# Fitting a helical minibinder to an OB-fold

A phenylalanine sits on a strand of our target, with leucines nearby and charged residues farther along the sheet. What should a binder offer such a surface? The target is a tRNA/helicase-type nucleic acid-binding OB-fold from Pseudomonadota. Every structure and outcome here is computed, and none is measured.

Target sequence: MRAGARGAALAFACAIALAGCDYLPFGYTSIKEITEAPARFKGKEIKLKGKAEGATSLLGFRAFLLRDDTGEIMVVTTGELPASGASVALKGTVKSAMIIGGSSVGLRVEETKRLR

Starting binder: SREMLAQLKVIFQQFVYIFFRDAPPDEELPEEERRERRRVIALLARMLRVYDRAAANGLSARDLREFFRIAEELSRRRRASVARHQ

Predicted complex (target, then binder):
Amino acid sequence: MRAGARGAALAFACAIALAGCDYLPFGYTSIKEITEAPARFKGKEIKLKGKAEGATSLLGFRAFLLRDDTGEIMVVTTGELPASGASVALKGTVKSAMIIGGSSVGLRVEETKRLR
Amino acid sequence: SREMLAQLKVIFQQFVYIFFRDAPPDEELPEEERRERRRVIALLARMLRVYDRAAANGLSARDLREFFRIAEELSRRRRASVARHQ
């Protein structure tokens, strides 16, 4: 079965529409949802928003804390580091935590797209 | 300050990220590498305890010195690890 020009155009139109959905004002995950059950988000891309703090570029990569009204989480990025207190919205993937000294540490979002 | 505490927290988590983002299971490591991993984890646990005290009680100059002393040791161990694997 041959993929026609209509099939390619439909796939392209769907991709454009899905990219535009990133900017809709809903579909954000709360940070508490991530920190309470990080395994739920494995392999998934999510949207986050909040205020940035503690932006640092050390050891060859860039990171900051993102805080919403439910909690805080580390974001690792290759993009621009936000100013302290800046409003940030982004897409990213949730990555592993480990236990050190009885505390869960290393849970982070690896940013894939800055929305704001 | 609040921004300084946030920066210390990010620095701590950057070290966790650096050492563990692609870490194989313990079973796949030679014994020497497992011992090194345990030393790194112990340093990270100490760094976290310094942070927790500072967050609870206010950040002191002693806390900053101890935090960055541990950070320097972790940096040294990371550089040595990278050099061994080139």
């Amino acid at each position: 079965m041959r993929a026609g020009a209509r099939g390619a155009a439909l796939a392209f139109a769907c991709a454009i529409a899905l990219a535009g959905c990133d900017y809709l004002p809903f579909g954000y995950t709360s940070i508490k949802e991530i920190t309470e059950a990080p395994a739920r988000f494995k392999g998934k891309e999510i949207k986050l928003k909040g205020k940035a703090e503690g932006a640092t570029s050390l050891l060859g990569f860039r990171a900051f804390l993102l805080r919403d009204d439910t909690g805080e989480i580390m974001v690792v990025t290759t993009g621009e580091l936000p100013a302290s207190g800046a409003s940030v919205a982004l897409k990213g993937t949730v990555k592993s935590a480990m236990i050190i000294g009885g505390s869960s540490v290393g849970l982070r979002v690896e940013e894939t797209k800055r929305l704001r | 300050s609040r921004e300084m505490l946030a920066q210390l927290k990010v620095i701590f988590q950057q070290f966790v990220y650096i050492f563990f983002r692609d870490a194989p299971p313990d079973e796949e490591l030679p014994e020497e590498e497992r011992r090194e991993r345990r030393r790194v984890i112990a340093l990270l646990a100490r760094m976290l305890r310094v942070y927790d005290r500072a967050a609870a009680n206010g950040l002191s100059a002693r806390d900053l010195r101890e935090f960055f002393r541990i950070a320097e040791e972790l940096s040294r161990r990371r550089r040595a690890s990278v050099a061994r694997h080139q």

The 86-residue binder lays helix 1 across the target's strands. Each trial mutates the reference, meaning the best binder so far.

## Trial 1: Asp52 to Arg

A colleague thinks Asp52 to Arg binds more poorly than the reference. Do you agree?

Prediction: No, it binds more strongly.

In helix 2, Asp52 has no stable partner. Arginine, probably through its longer reach, hydrogen bonds to target Ser103, and binder Arg78 also settles against target Leu59. This becomes the reference.

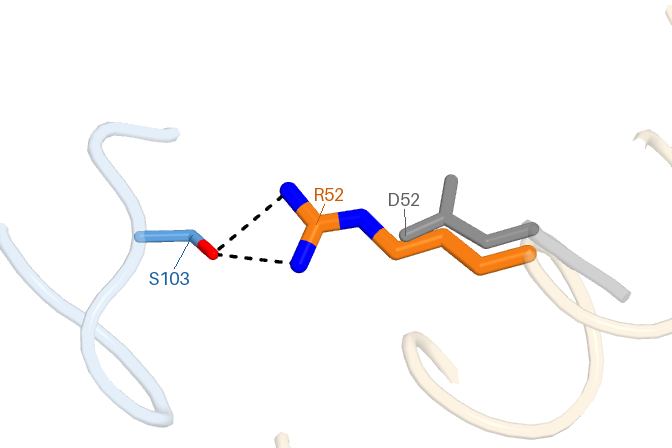
Asp52 to Arg beside target Ser103, with the old side chain gray, the new one orange and target residues blue. Dashes in these pictures mark polar contacts in a single prediction; some don't hold up in repeat predictions, and the text doesn't count them.

## Trial 2: Gln7 to Arg and Asp63 to Ala

How do Gln7 to Arg and Asp63 to Ala together affect the favourability of binding?

Prediction: It goes up.

Binder position 7, in helix 1, rests on target Gly54 before and after, while binder position 63, in helix 3, makes no lasting contact either way. The contacts do not explain the gain, and neither mutation can be credited alone. Both carry forward.

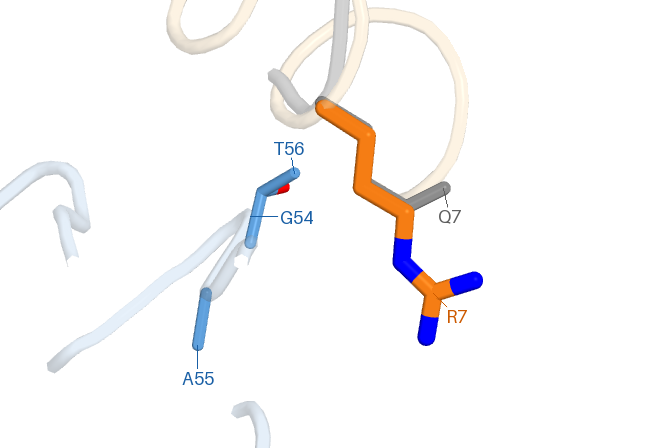
Gln7 to Arg with target Gly54, Ala55 and Thr56.

## Trial 3: Phe15 to Val

Should we expect Phe15 to Val to boost binding?

Prediction: No, expect a steep decline.

From helix 1, Phe15 packs against target Leu58, which valine only grazes. Binder Gln14 also loses its hydrogen bond to the backbone of target Thr56. Valine is hydrophobic too, but apparently too short. Phe15 stays.

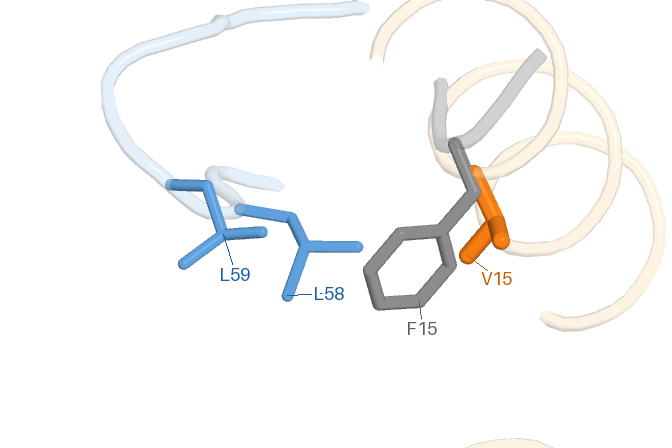
Phe15 to Val with target Leu58 and Leu59.

## Trial 4: Phe12 to Tyr

Would a colleague be right that Phe12 to Tyr weakens binding?

Prediction: No, binding is comparable.

Either ring at this helix 1 position lies against target Val105, and the added hydroxyl finds no partner on the target. Nearby, binder Phe20 and Ile41 replace Val16 and Leu44 against target Ile100. The reference stands.

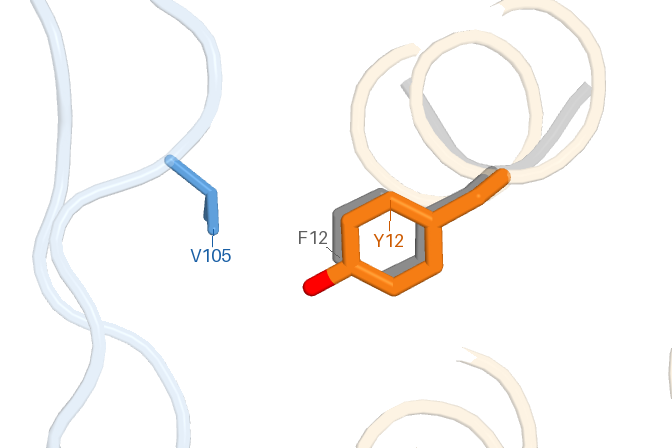
Phe12 to Tyr with target Val105.

## Trial 5: Phe15 to Ile

What does Phe15 to Ile do to the favourability of binding?

Prediction: It falls sharply.

Though larger than valine, isoleucine also scarcely reaches target Leu58, and the same Gln14 hydrogen bond disappears. Both replacements branch near the backbone and lack the ring's reach, suggesting that shape matters here. We keep Phe15.

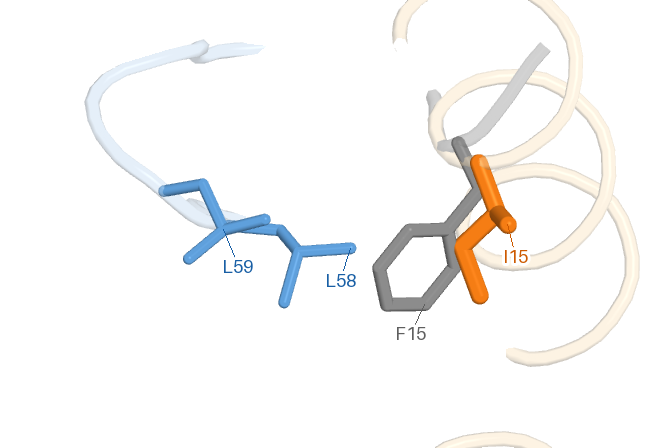
Phe15 to Ile with target Leu58 and Leu59.

## Trial 6: Glu3 to Thr

Is Glu3 to Thr likely to strengthen binding?

Prediction: No, expect a decline.

Near the start of helix 1, Glu3 hydrogen bonds to target Ser84 and the backbone of target Gly54. Threonine holds neither, presumably because it cannot span the gap. Glu3 stays.

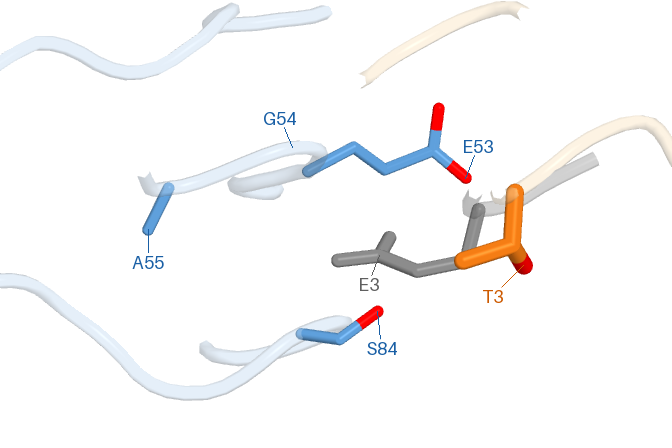
Glu3 to Thr with target Glu53, Gly54, Ala55 and Ser84.

## Trial 7: Arg7 to Lys

A colleague suspects that Arg7 to Lys binds less well. Is that so?

Prediction: No, the two bind about equally.

Lysine, also long and positive, keeps the contact with target Gly54. It adds a hydrogen bond to the backbone of target Ala55, without evident benefit. Arg7 remains.

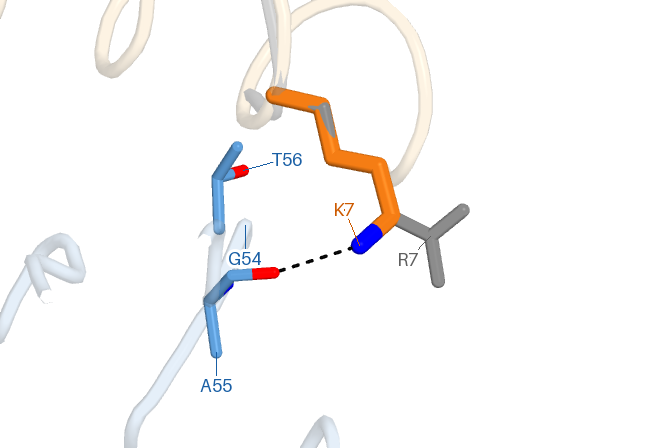
Arg7 to Lys with target Gly54, Ala55 and Thr56.

## Trial 8: Glu3 to His and Val10 to Met

How does binding respond to Glu3 to His combined with Val10 to Met?

Prediction: It becomes less favourable.

Histidine loses Glu3's hydrogen bonds. Farther along helix 1, methionine keeps valine's contacts with target Ala63, Phe64 and Leu65 but trades Gly54 for Met74, and neighbouring binder residues lose packing. Trial 6 suggests that losing Glu3 could suffice, so methionine's own effect is unknown. Neither is kept.

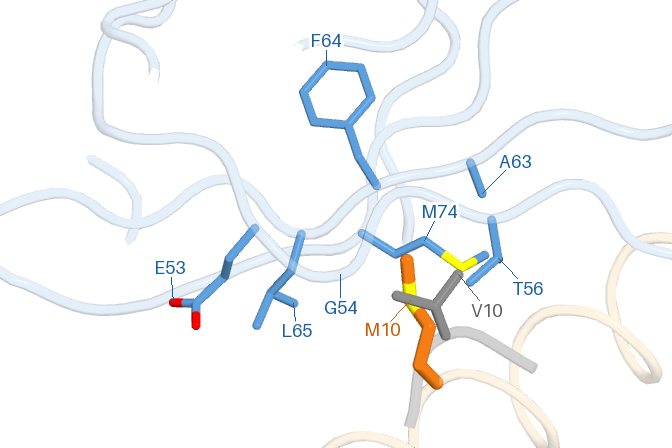
Val10 to Met with target Gly54, Ala63, Phe64, Leu65 and Met74.

## Trial 9: Arg21 to Gln

Should we expect tighter binding from Arg21 to Gln?

Prediction: No, expect it to weaken.

From the loop after helix 1, Arg21 lies against target Phe61. Glutamine merely brushes that ring and target Arg108. A long, positive side chain plausibly suits the aromatic surface better. Arg21 stays.

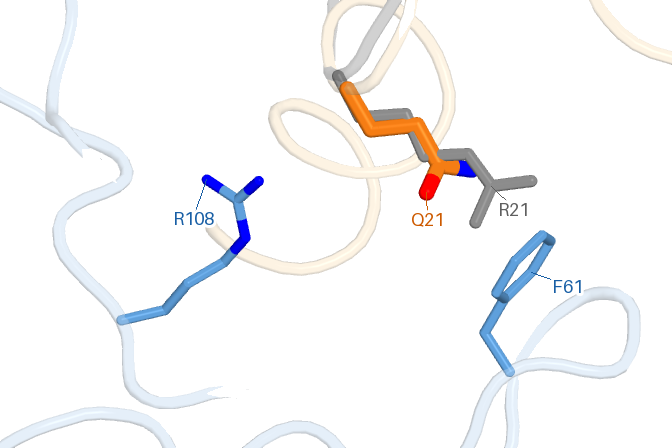
Arg21 to Gln with target Phe61 and Arg108.

## Trial 10: Ser75 to Asp

Your colleague expects Ser75 to Asp to bind more poorly. What do you think?

Prediction: Your colleague is right.

In helix 3, both residues only skim target Leu59, but binder Ile18 loses its contact with target Leu58. A charge may be unwelcome beside these leucines. We keep Ser75.

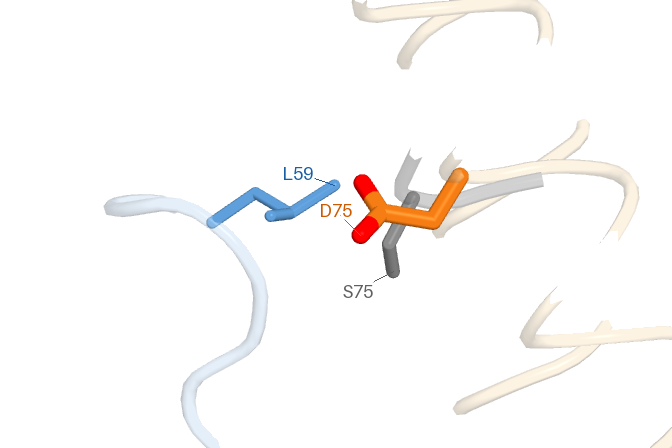
Ser75 to Asp with target Leu59.

## Trial 11: Ala45 to Val

How does Ala45 to Val affect the favourability of binding?

Prediction: It is essentially unaffected.

Ala45, in helix 2, hardly meets target Ile100 and Gly101. Valine does pack against Ile100, but other binder residues already touch it, so perhaps there is little to gain. The reference stands.

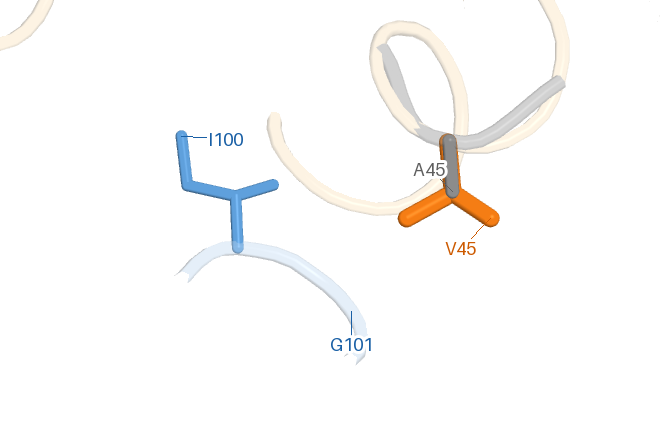
Ala45 to Val with target Ile100 and Gly101.

## Trial 12: Ala6 to His

Should Ala6 to His give binding a boost?

Prediction: No, a decline is likely.

Ala6, in helix 1, sits against target Glu53. Histidine keeps that contact and reaches target Leu65 too, so lost contacts cannot explain the result. Its polar ring may crowd the spot. Ala6 stays.

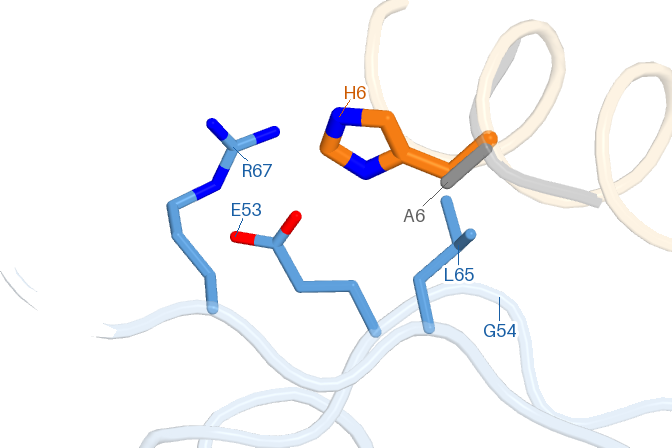
Ala6 to His with target Glu53, Gly54, Leu65 and Arg67.

## Trial 13: Lys9 to Arg and Ile18 to Val

Does pairing Lys9 to Arg with Ile18 to Val weaken binding, as a colleague claims?

Prediction: Yes, and by a wide margin.

Both sit in helix 1. Arginine preserves the salt bridge to target Glu72 but no longer packs against it. The shorter valine keeps target Leu59 and Phe61 but loses Leu58. That echoes the Phe15 trials, though we cannot separate these mutations. Neither is kept.

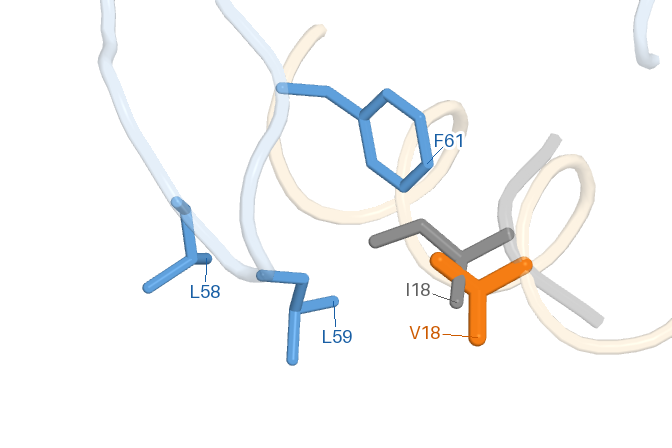
Ile18 to Val with target Leu58, Leu59 and Phe61.

## Trial 14: Gln14 to Leu

What happens to the favourability of binding with Gln14 to Leu?

Prediction: It rises.

In mid-helix 1, Gln14 hydrogen bonds to the backbone of target Thr56 and Phe61 and touches target Leu58 and Ala63. Leucine gives up those bonds but packs against all these residues, and binder Val10 gains contact with Thr56. This largely nonpolar spot seems to favour hydrophobic filling. This becomes the reference.

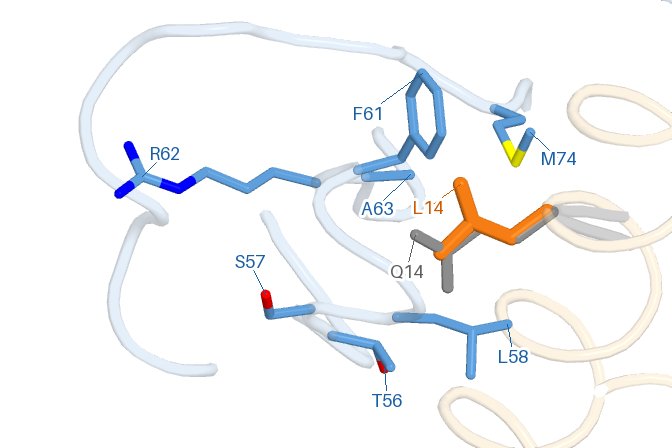
Gln14 to Leu with target Thr56, Leu58, Phe61 and Ala63.

## Trial 15: Arg2 to His

Can we expect stronger binding from Arg2 to His?

Prediction: No, expect little change.

At the tip of helix 1, Arg2 forms a salt bridge with target Glu53 but lies near the positive target Arg67. Histidine instead packs against and hydrogen bonds to Glu53. Lost attraction and relieved repulsion may cancel. Arg2 remains.

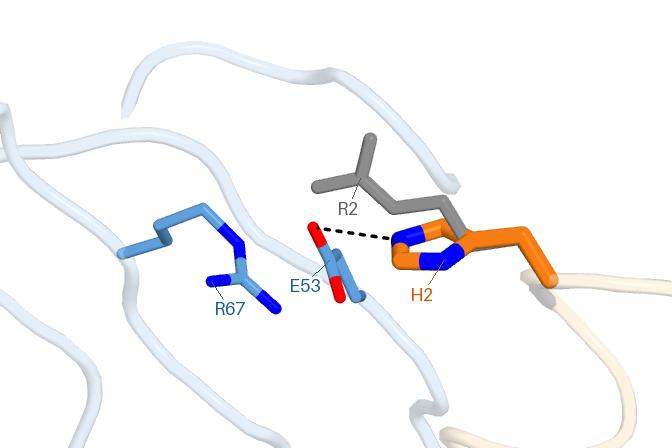
Arg2 to His with target Glu53 and Arg67.

## Trial 16: Phe12 to Tyr

With Leu14 in place, is a colleague right that Phe12 to Tyr binds more poorly?

Prediction: No, binding is again comparable.

The ring still meets target Val105. Binder Phe20 and Ile41 gain contact with target Ile100, while binder Val16 leaves target Met98 and Arg52 loses its hydrogen bond. These shifts may balance out. Phe12 stays.

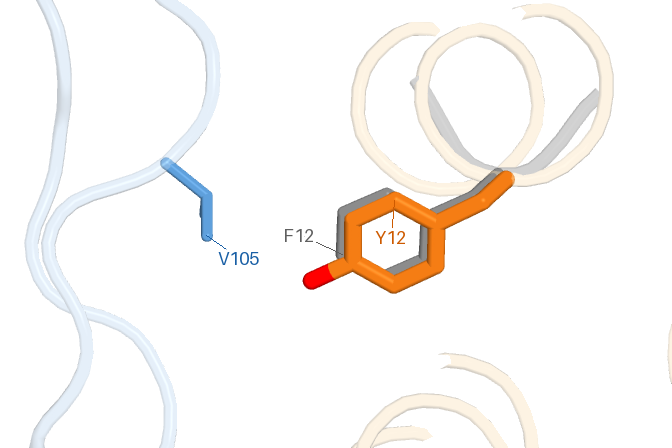
Phe12 to Tyr with target Val105.

## Trial 17: Leu44 to Val

How is the favourability of binding affected by Leu44 to Val?

Prediction: It hardly moves.

From helix 2, either side chain reaches target Ile100. Binder Phe20 joins in there, perhaps making up for the smaller residue, while binder Val16 leaves target Met98. We keep Leu44.

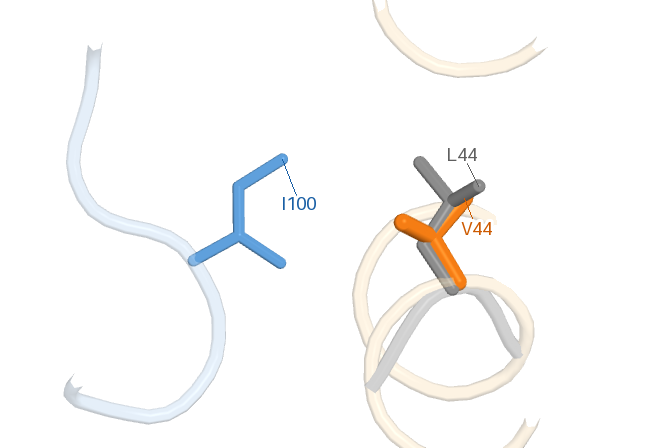
Leu44 to Val with target Ile100.

## What does this target want?

The best design comes from trial 14 and carries Gln7 to Arg, Gln14 to Leu, Asp52 to Arg and Asp63 to Ala. It is predicted to bind far better than the start, with a confidently modelled interface.

Final binder: SREMLARLKVIFQLFVYIFFRDAPPDEELPEEERRERRRVIALLARMLRVYRRAAANGLSARALREFFRIAEELSRRRRASVARHQ

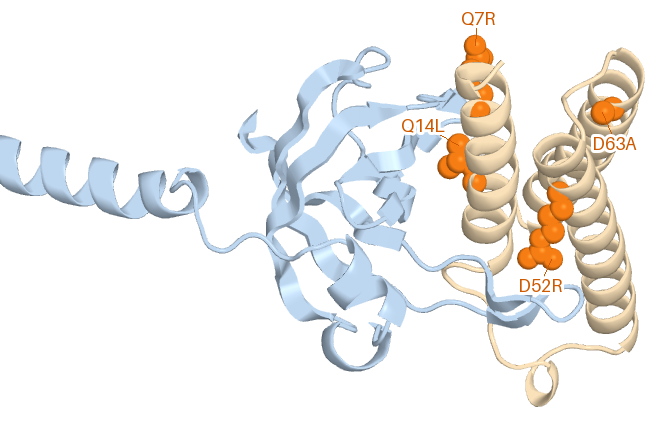
The final complex, with the target pale blue, the binder pale orange and side chains that differ from the start as orange spheres.

The predictions favour a hydrophobic face on helix 1, with binder Leu14, Phe15 and Ile18 covering the patch around target Leu58 and Phe61, and Val10 against target Ala63 to Leu65. Around that core, they favour long polar side chains: Glu3 for target Gly54 and Ser84, Arg21 against target Phe61, and Arg52 near target Ser103. Binder Lys9 pairs with target Glu72 but is never varied alone. Binder positions 2, 7, 12, 44 and 45 tolerate the alternatives described.

The predictions disfavour shortening binder Phe15, Glu3 or Arg21, putting histidine in place of the small Ala6, and setting an acid at position 75 beside the target's leucines.